# Side-chain substitutions in a minibinder designed against HypA

The target was the hydrogenase maturation factor HypA from Methanosarcinales, modelled as this sequence: MVHEISIAAALVDAAIRTAEEEKPRKISKIHIEIGELTDLNPDQLRHIFKTTTKNTVIADAELVINTIKPAIECEECGYEGEVNLVEDFHFNAPQITCPTCKSTDVTITAGNECKLYRITIQKPK

The starting design was an 80-residue minibinder: QKLSPSELIDQQVRRKVGVIPVNDDELEIEIEPVDLSEFLKVDNEELKELLKVFIEKSKKRKNLYIFYKRYYKFFIDYLQ

Structure prediction before any mutation:
């Protein structure tokens, strides 16, 4: 929850500052990439956002969330690609391994994203 | 590497890549992606201090000022 609270605040700040010179009537959409490895909960983030932005230029804005799956580059066998964490939810070990050779000698290449990349606004009348 | 509250706020403003009409009423603003991952490293006490800095830096921006004052109250209530 604390991570979602801090991210929601940062998103609102970034969105409003980015849109200011266009003098929007409303900010209608915020487009973000969230990696699965961040452990951010999209539903919690939307809830906090909705609750806290009432009566602002960004009230009722849709969070358009592009969830990014984890991906690796294996240092042992050279595999490059996604890994599926959902199938391993039975284990309490958060270790990421190569799906081809099972090596733990991997570099994470995707899944830690937390980025704002696009804002949709309603033009001034 | 931990950034100061002022540095975190300053990092959020990035260059616009383009402004594109979507329809008669809406524009899309494309930006160089703003990386917010440093905000994932913030604990409760750090967030409290960060929000105070946001309030002070936003007092000339009506929409942000109203938002941050309300957000600070929300967060303080959450800590209860």
């Amino acid at each position: 929850m604390v991570h979602e609270i801090s991210i929601a605040a940062a998103l609102v700040d970034a969105a409003i500052r980015t849109a200011e010179e266009e003098k929007p009537r409303k900010i209608s959409k915020i487009h973000i990439e969230i990696g699965e490895l961040t452990d951010l909960n999209p539903d919690q983030l939307r809830h906090i956002f909705k609750t806290t932005t009432k009566n602002t230029v960004i009230a009722d804005a849709e969070l358009v969330i592009n969830t990014i799956k984890p991906a690796i580059e294996c240092e042992e066998c050279g595999y490059e690609g996604e890994v599926n964490l959902v199938e391993d939810f039975h284990f309490n070990a958060p270790q990421i391994t190569c799906p081809t050779c099972k090596s733990t000698d991997v570099t994470i290449t995707a899944g830690n994203e937390c980025k704002l990349y696009r804002i949709t606004i309603q033009k001034p009348k | 590497q931990k950034l100061s509250p002022s540095e975190l706020i300053d990092q959020q403003v990035r260059r616009k890549v383009g402004v594109i009409p979507v329809n008669d009423d809406e524009l899309e603003i494309e930006i160089e992606p703003v990386d917010l991952s440093e905000f994932l490293k913030v604990d409760n006490e750090e967030l409290k201090e960060l929000l105070k800095v946001f309030i002070e830096k936003s007092k000339k921006r009506k929409n942000l000022y109203i938002f941050y004052k309300r957000y600070y109250k929300f967060f303080i209530d959450y800590l209860q």

The site spanned a target strand and an adjoining helical face. Binder strand 2 and its flanking residues formed backbone hydrogen bonds along target C114 to K123. Binder helices 2, 3 and 4 covered a largely nonpolar surface that included target I5, A9, A10, I48 and T52, bordered by the target's charged D13, R17 and E20.

Every structure and effect reported here came from a computational prediction of the interface, not from measurement. Each mutant was compared with the parent sequence, meaning the best design up to that point.

## 1. V19I

V19I, in binder strand 1, left predicted binding about the same. Valine had only grazed target E22, whereas the longer isoleucine rested against it. The closer contact brought no evident advantage, and valine was retained.

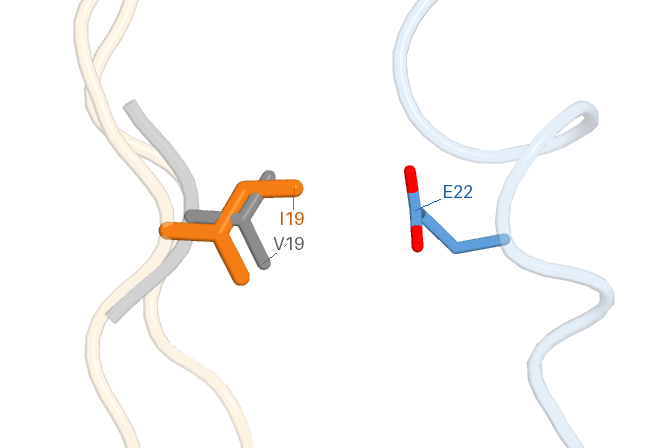
Binder substitution V19I beside target E22, with the old side chain in gray, the new one in orange and the target in blue. In every panel, a dashed line is a polar contact in that particular model; some don't hold up in repeat predictions, and the text doesn't count them.

## 2. S37V

The S37V mutant, altered in helix 2, was neither a better nor a poorer predicted binder. Serine had lain at the fringe of target C114, and the more hydrophobic valine only brushed target N112 and C114. The parent sequence kept its serine.

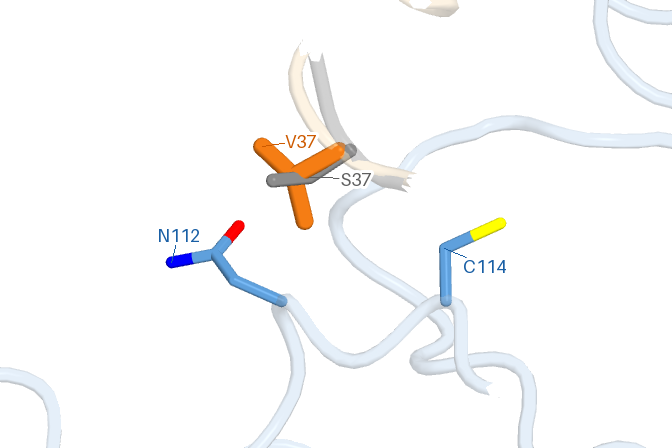
S37V with target N112 and C114.

## 3. I31F

In strand 2, I31F gave a comparable predicted binder and was not adopted. Phenylalanine preserved isoleucine's contacts with target L116 and Y117, including the backbone hydrogen bond to Y117, and also reached target T18, R118 and I119. Binder E28 lost its salt bridge to target R118, which may have offset the broader packing.

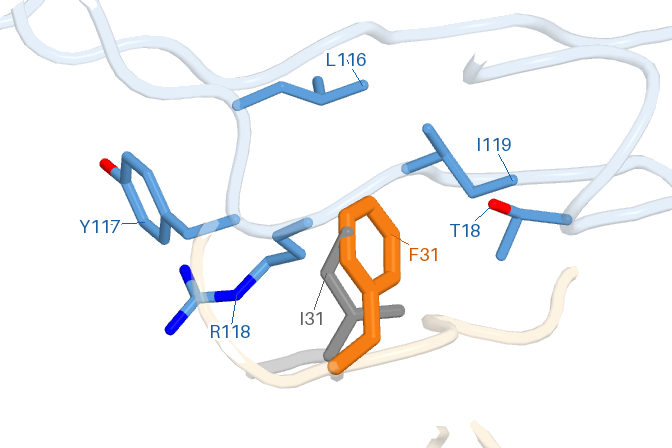
I31F with target T18 and L116 to I119.

## 4. Q12K

Predicted binding was essentially unchanged by the loop substitution Q12K, which was set aside. Neither glutamine nor lysine held a steady contact with the target, so the added positive charge apparently found no partner.

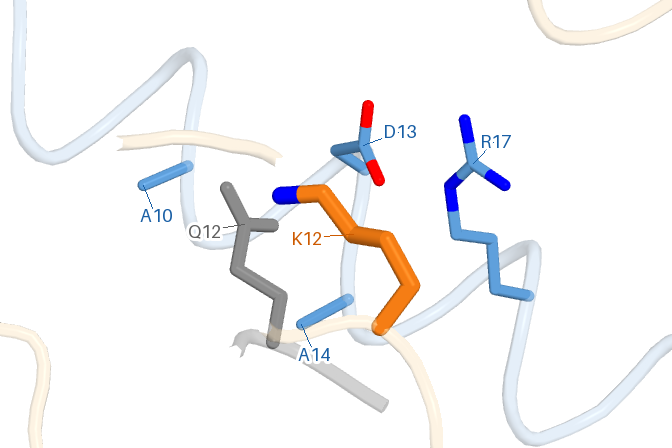
Q12K with target A10, D13, A14 and R17.

## 5. S37F

S37F made the design a poorer predicted binder and was dropped. Where serine had scarcely met the target, phenylalanine lay against target I7, T38, L40 and C114. However, binder F39 and L40 lost their backbone hydrogen bonds to target S6 and H3, respectively. Since valine had been tolerated, the ring was probably bulky enough to disturb the seating of helix 2.

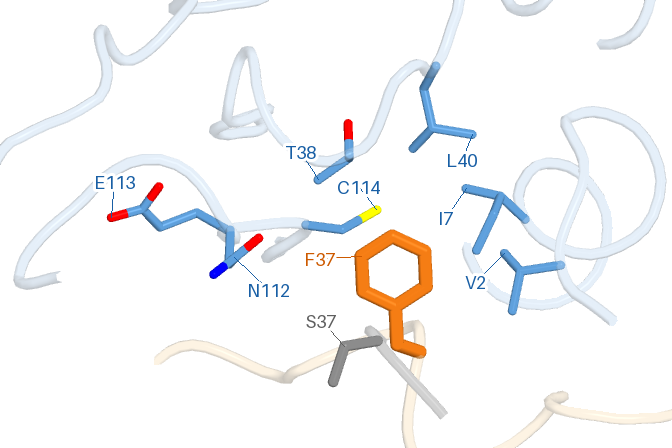
S37F with target I7, T38, L40 and C114.

## 6. R61K

With R61K, in the loop before helix 4, the mutant was an equivalent predicted binder, and arginine stayed. Both residues formed a salt bridge with target E20 while lying near the like charge of target R17. Either positive side chain seemed adequate.

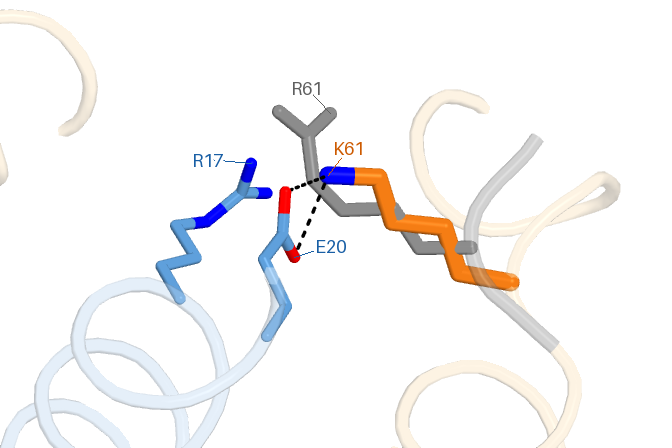
R61K with target R17 and E20.

## 7. E26Y

The strand 2 substitution E26Y made little difference to predicted binding and was not kept. Tyrosine exchanged glutamate's hydrogen bond to target S28 for wider packing across target S28, T120, I121 and Q122, while binder D25 lost its salt bridge to target R25. These gains and losses may have cancelled.

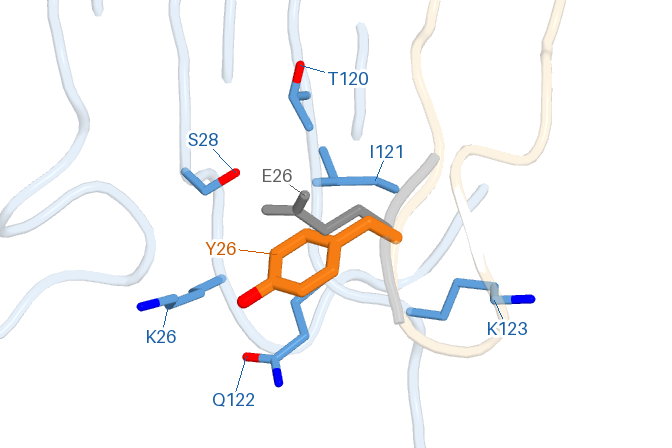
E26Y with target S28, T120, I121 and Q122.

## 8. D25S

D25S, in the loop before strand 2, yielded a predicted binder on a par with the parent sequence, which was retained. Serine gave up the salt bridge to target R25 but maintained the backbone hydrogen bond with target K123, suggesting that the charge pair contributed little.

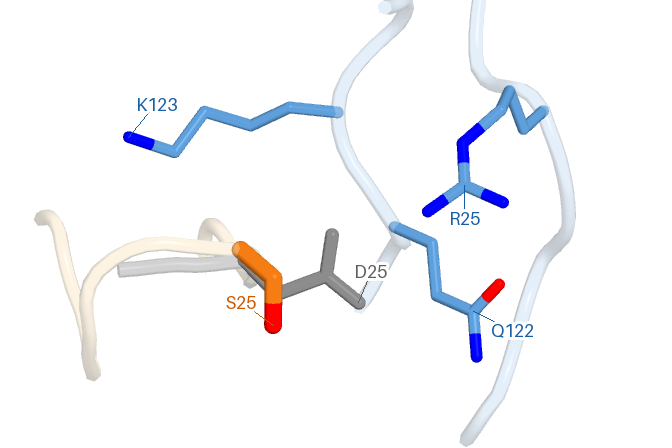
D25S with target R25 and K123.

## 9. F74L

In helix 4, F74L produced a similar predicted binder and was not carried forward. Leucine still met target I5 and I48 but lacked the ring's contacts with target T51 and T52. Neighbouring interactions shifted, with binder R70 gaining a hydrogen bond to the backbone of target T52, perhaps in compensation.

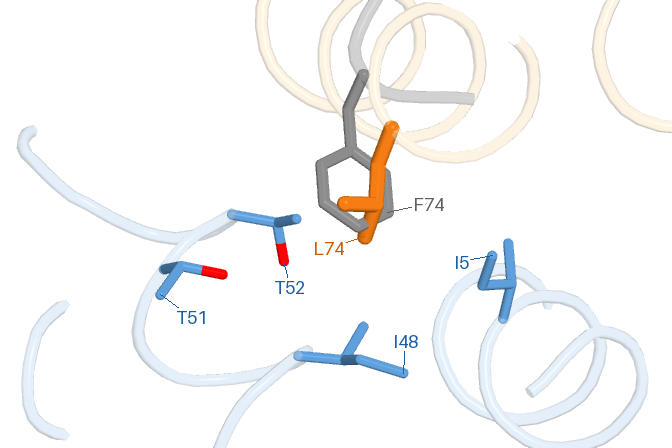
F74L with target I5, I48, T51 and T52.

## 10. N44S

The N44S mutant, altered in helix 3, was a better predicted binder and became the parent sequence. Asparagine and the smaller serine each made only glancing contact with target V2, so the contacts did not explain the improvement.

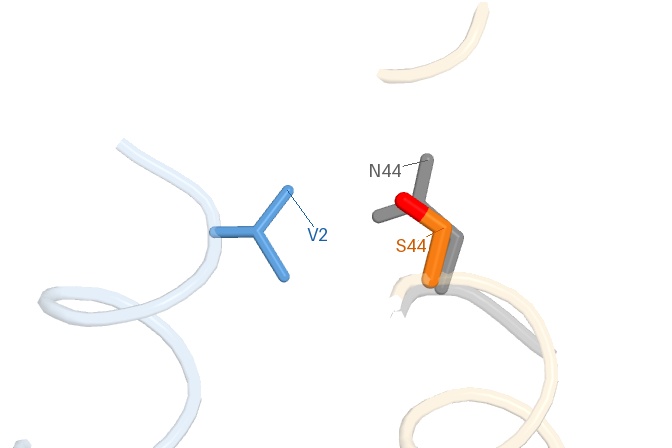
N44S with target V2.

## 11. S44W

At the same position, S44W gave a poorer predicted binder, and serine remained. Tryptophan engaged target M1, V2 and I5, but the binder's K16 lost its packing and hydrogen bond with target T18. Serine outranked both asparagine and tryptophan, consistent with a preference for a small residue beside the target's N terminus.

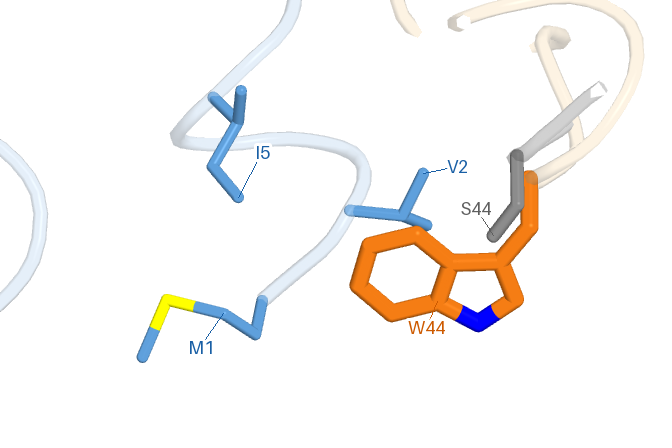
S44W with target M1, V2 and I5.

## 12. F75I

F75I, in helix 4, resulted in a poorer predicted binder and was discarded. Both side chains touched target I5, leaving no lost contact to account for the decline. The flat ring may simply have fitted better than the smaller, β-branched isoleucine.

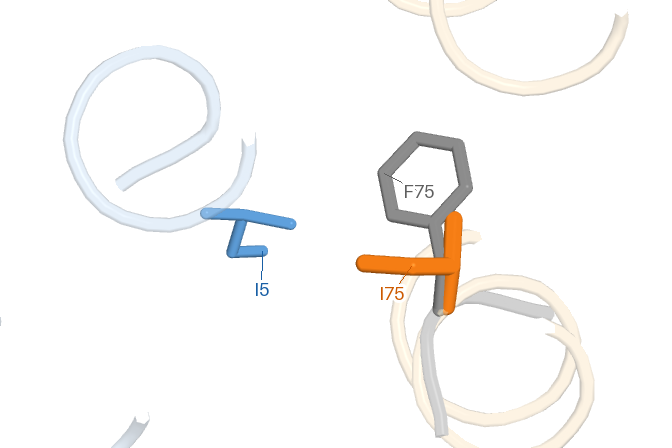
F75I with target I5.

## 13. L36F

After the helix 2 substitution L36F, predicted binding stayed level, and leucine was kept. Leucine had nestled against target L11 and C114, whereas phenylalanine spread over target A10, L11, A14 and L116. The backbone hydrogen bond with target C114 persisted, and this nonpolar patch appeared to accept either hydrophobic shape.

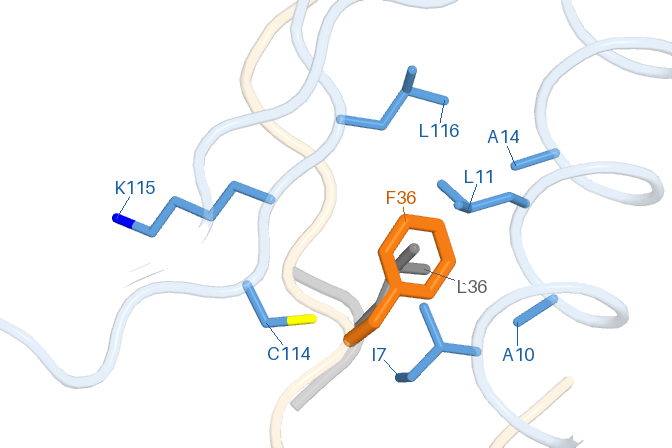
L36F with target A10, L11, A14, C114 and L116.

## 14. L36K

The L36K mutant was a far poorer predicted binder and was not retained. Lysine preserved the backbone hydrogen bond with target C114 and touched target A10, but lost leucine's contact with target L11. Given that phenylalanine had been tolerated, the likely cause was the cost of drawing a charged group out of water into nonpolar surroundings.

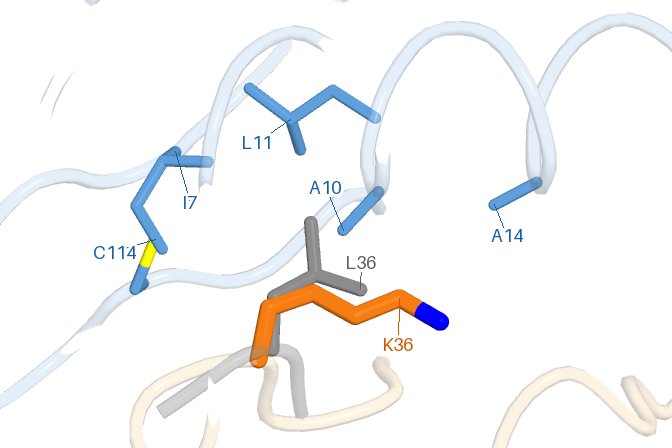
L36K with target A10, L11 and C114.

## 15. I31S

Introducing I31S into strand 2 made a poorer predicted binder, so isoleucine stayed. Serine only skimmed target L116 and Y117, and the backbone hydrogen bond with target Y117 disappeared. Contacts also shifted around binder I9, D10 and R14. Together with I31F, this suggested that a substantial hydrophobic side chain helped hold the strands together.

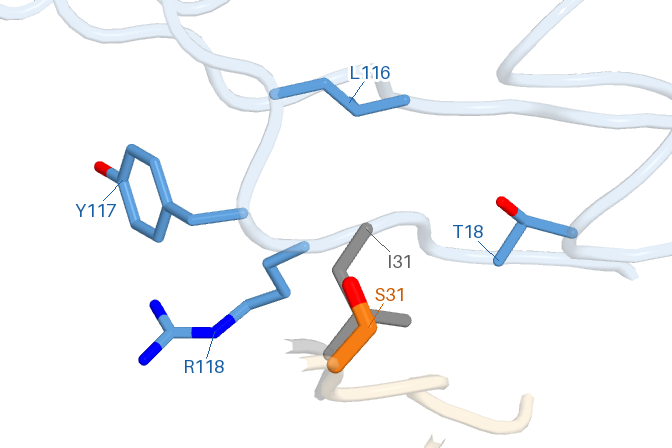
I31S with target L116 and Y117.

## 16. Y71L

Y71L, in helix 4, gave a better predicted binder and joined N44S in the parent sequence. Leucine retained contact with target I5, A9 and T52, while giving up tyrosine's contact with target I48 and its hydrogen bond to the backbone of target I5. Binder N63 and I66 both gained contact with target T56, so the smaller side chain may have let the helix settle more favorably.

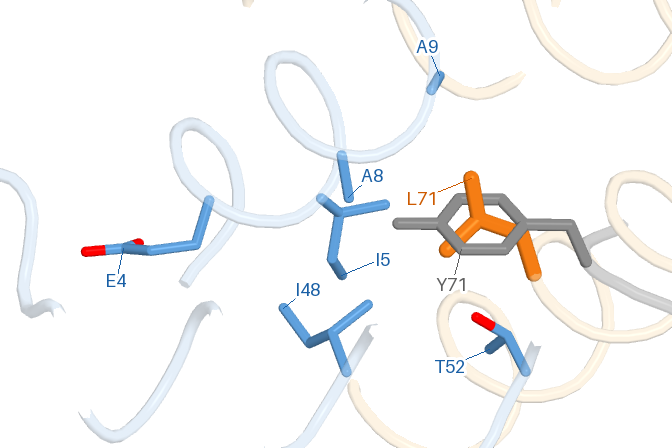
Y71L with target I5, A9, I48 and T52.

## 17. D35I

The D35I mutant, changed in the loop before helix 2, matched the parent sequence as a predicted binder and was not adopted. Aspartate had made marginal contact with target C114 and K115, while isoleucine leaned on target E113 and K115. Losses elsewhere, including the backbone hydrogen bond from binder F39 to target S6, may have balanced that gain.

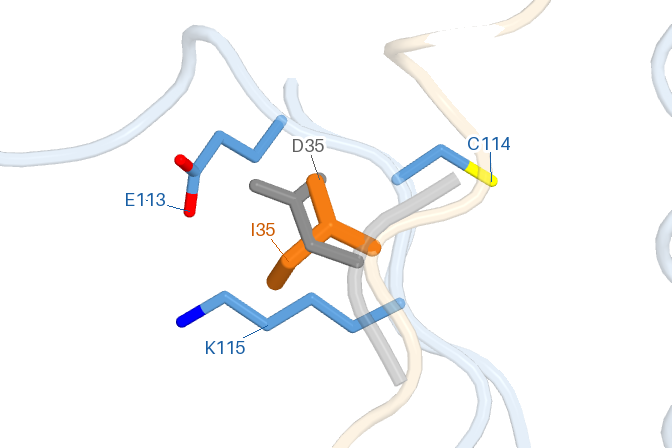
D35I with target E113, C114 and K115.

## 18. F54R

With F54R in helix 3, the design became a better predicted binder, and the substitution was kept. Phenylalanine had touched target D13 in the starting design but had no steady target contact in the parent sequence. Arginine formed a salt bridge with that aspartate, an attraction that presumably outweighed repulsion from nearby target R17.

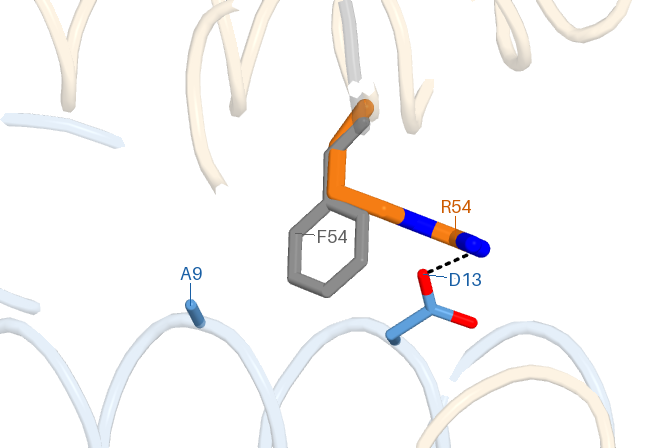
F54R with target A9 and D13.

## The final design and the preferences of the site

The best design combined N44S, Y71L and F54R and was a far better predicted binder than the start. Its sequence was: QKLSPSELIDQQVRRKVGVIPVNDDELEIEIEPVDLSEFLKVDSEELKELLKVRIEKSKKRKNLYIFYKRLYKFFIDYLQ

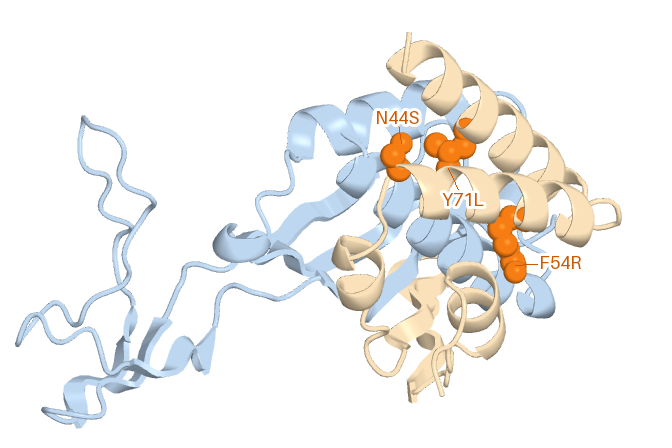
The final complex, with the target in pale blue, the binder in pale orange and the side chains of binder S44, R54 and L71 as orange spheres.

The predictions favored a binder that paired its backbone with the target strand and supported that pairing with hydrophobic side chains: isoleucine or phenylalanine at binder position 31, and leucine or phenylalanine at 36. Against the helical face around target I5, they preferred leucine to tyrosine at binder position 71 and phenylalanine to isoleucine at 75, while 74 accepted phenylalanine or leucine. The target's acidic D13 and E20 were suited by arginine at binder position 54 and by arginine or lysine at 61, respectively. Serine was the preferred residue at binder position 44.

The predictions argued most strongly against lysine at binder position 36, and also against serine at 31 and bulky aromatic residues at 37 and 44. Enlarging a side chain to touch more of the target did not in itself improve predicted binding. The modelled site instead favored hydrophobic residues of fitting size on its nonpolar patches and positive charges opposite its acidic border.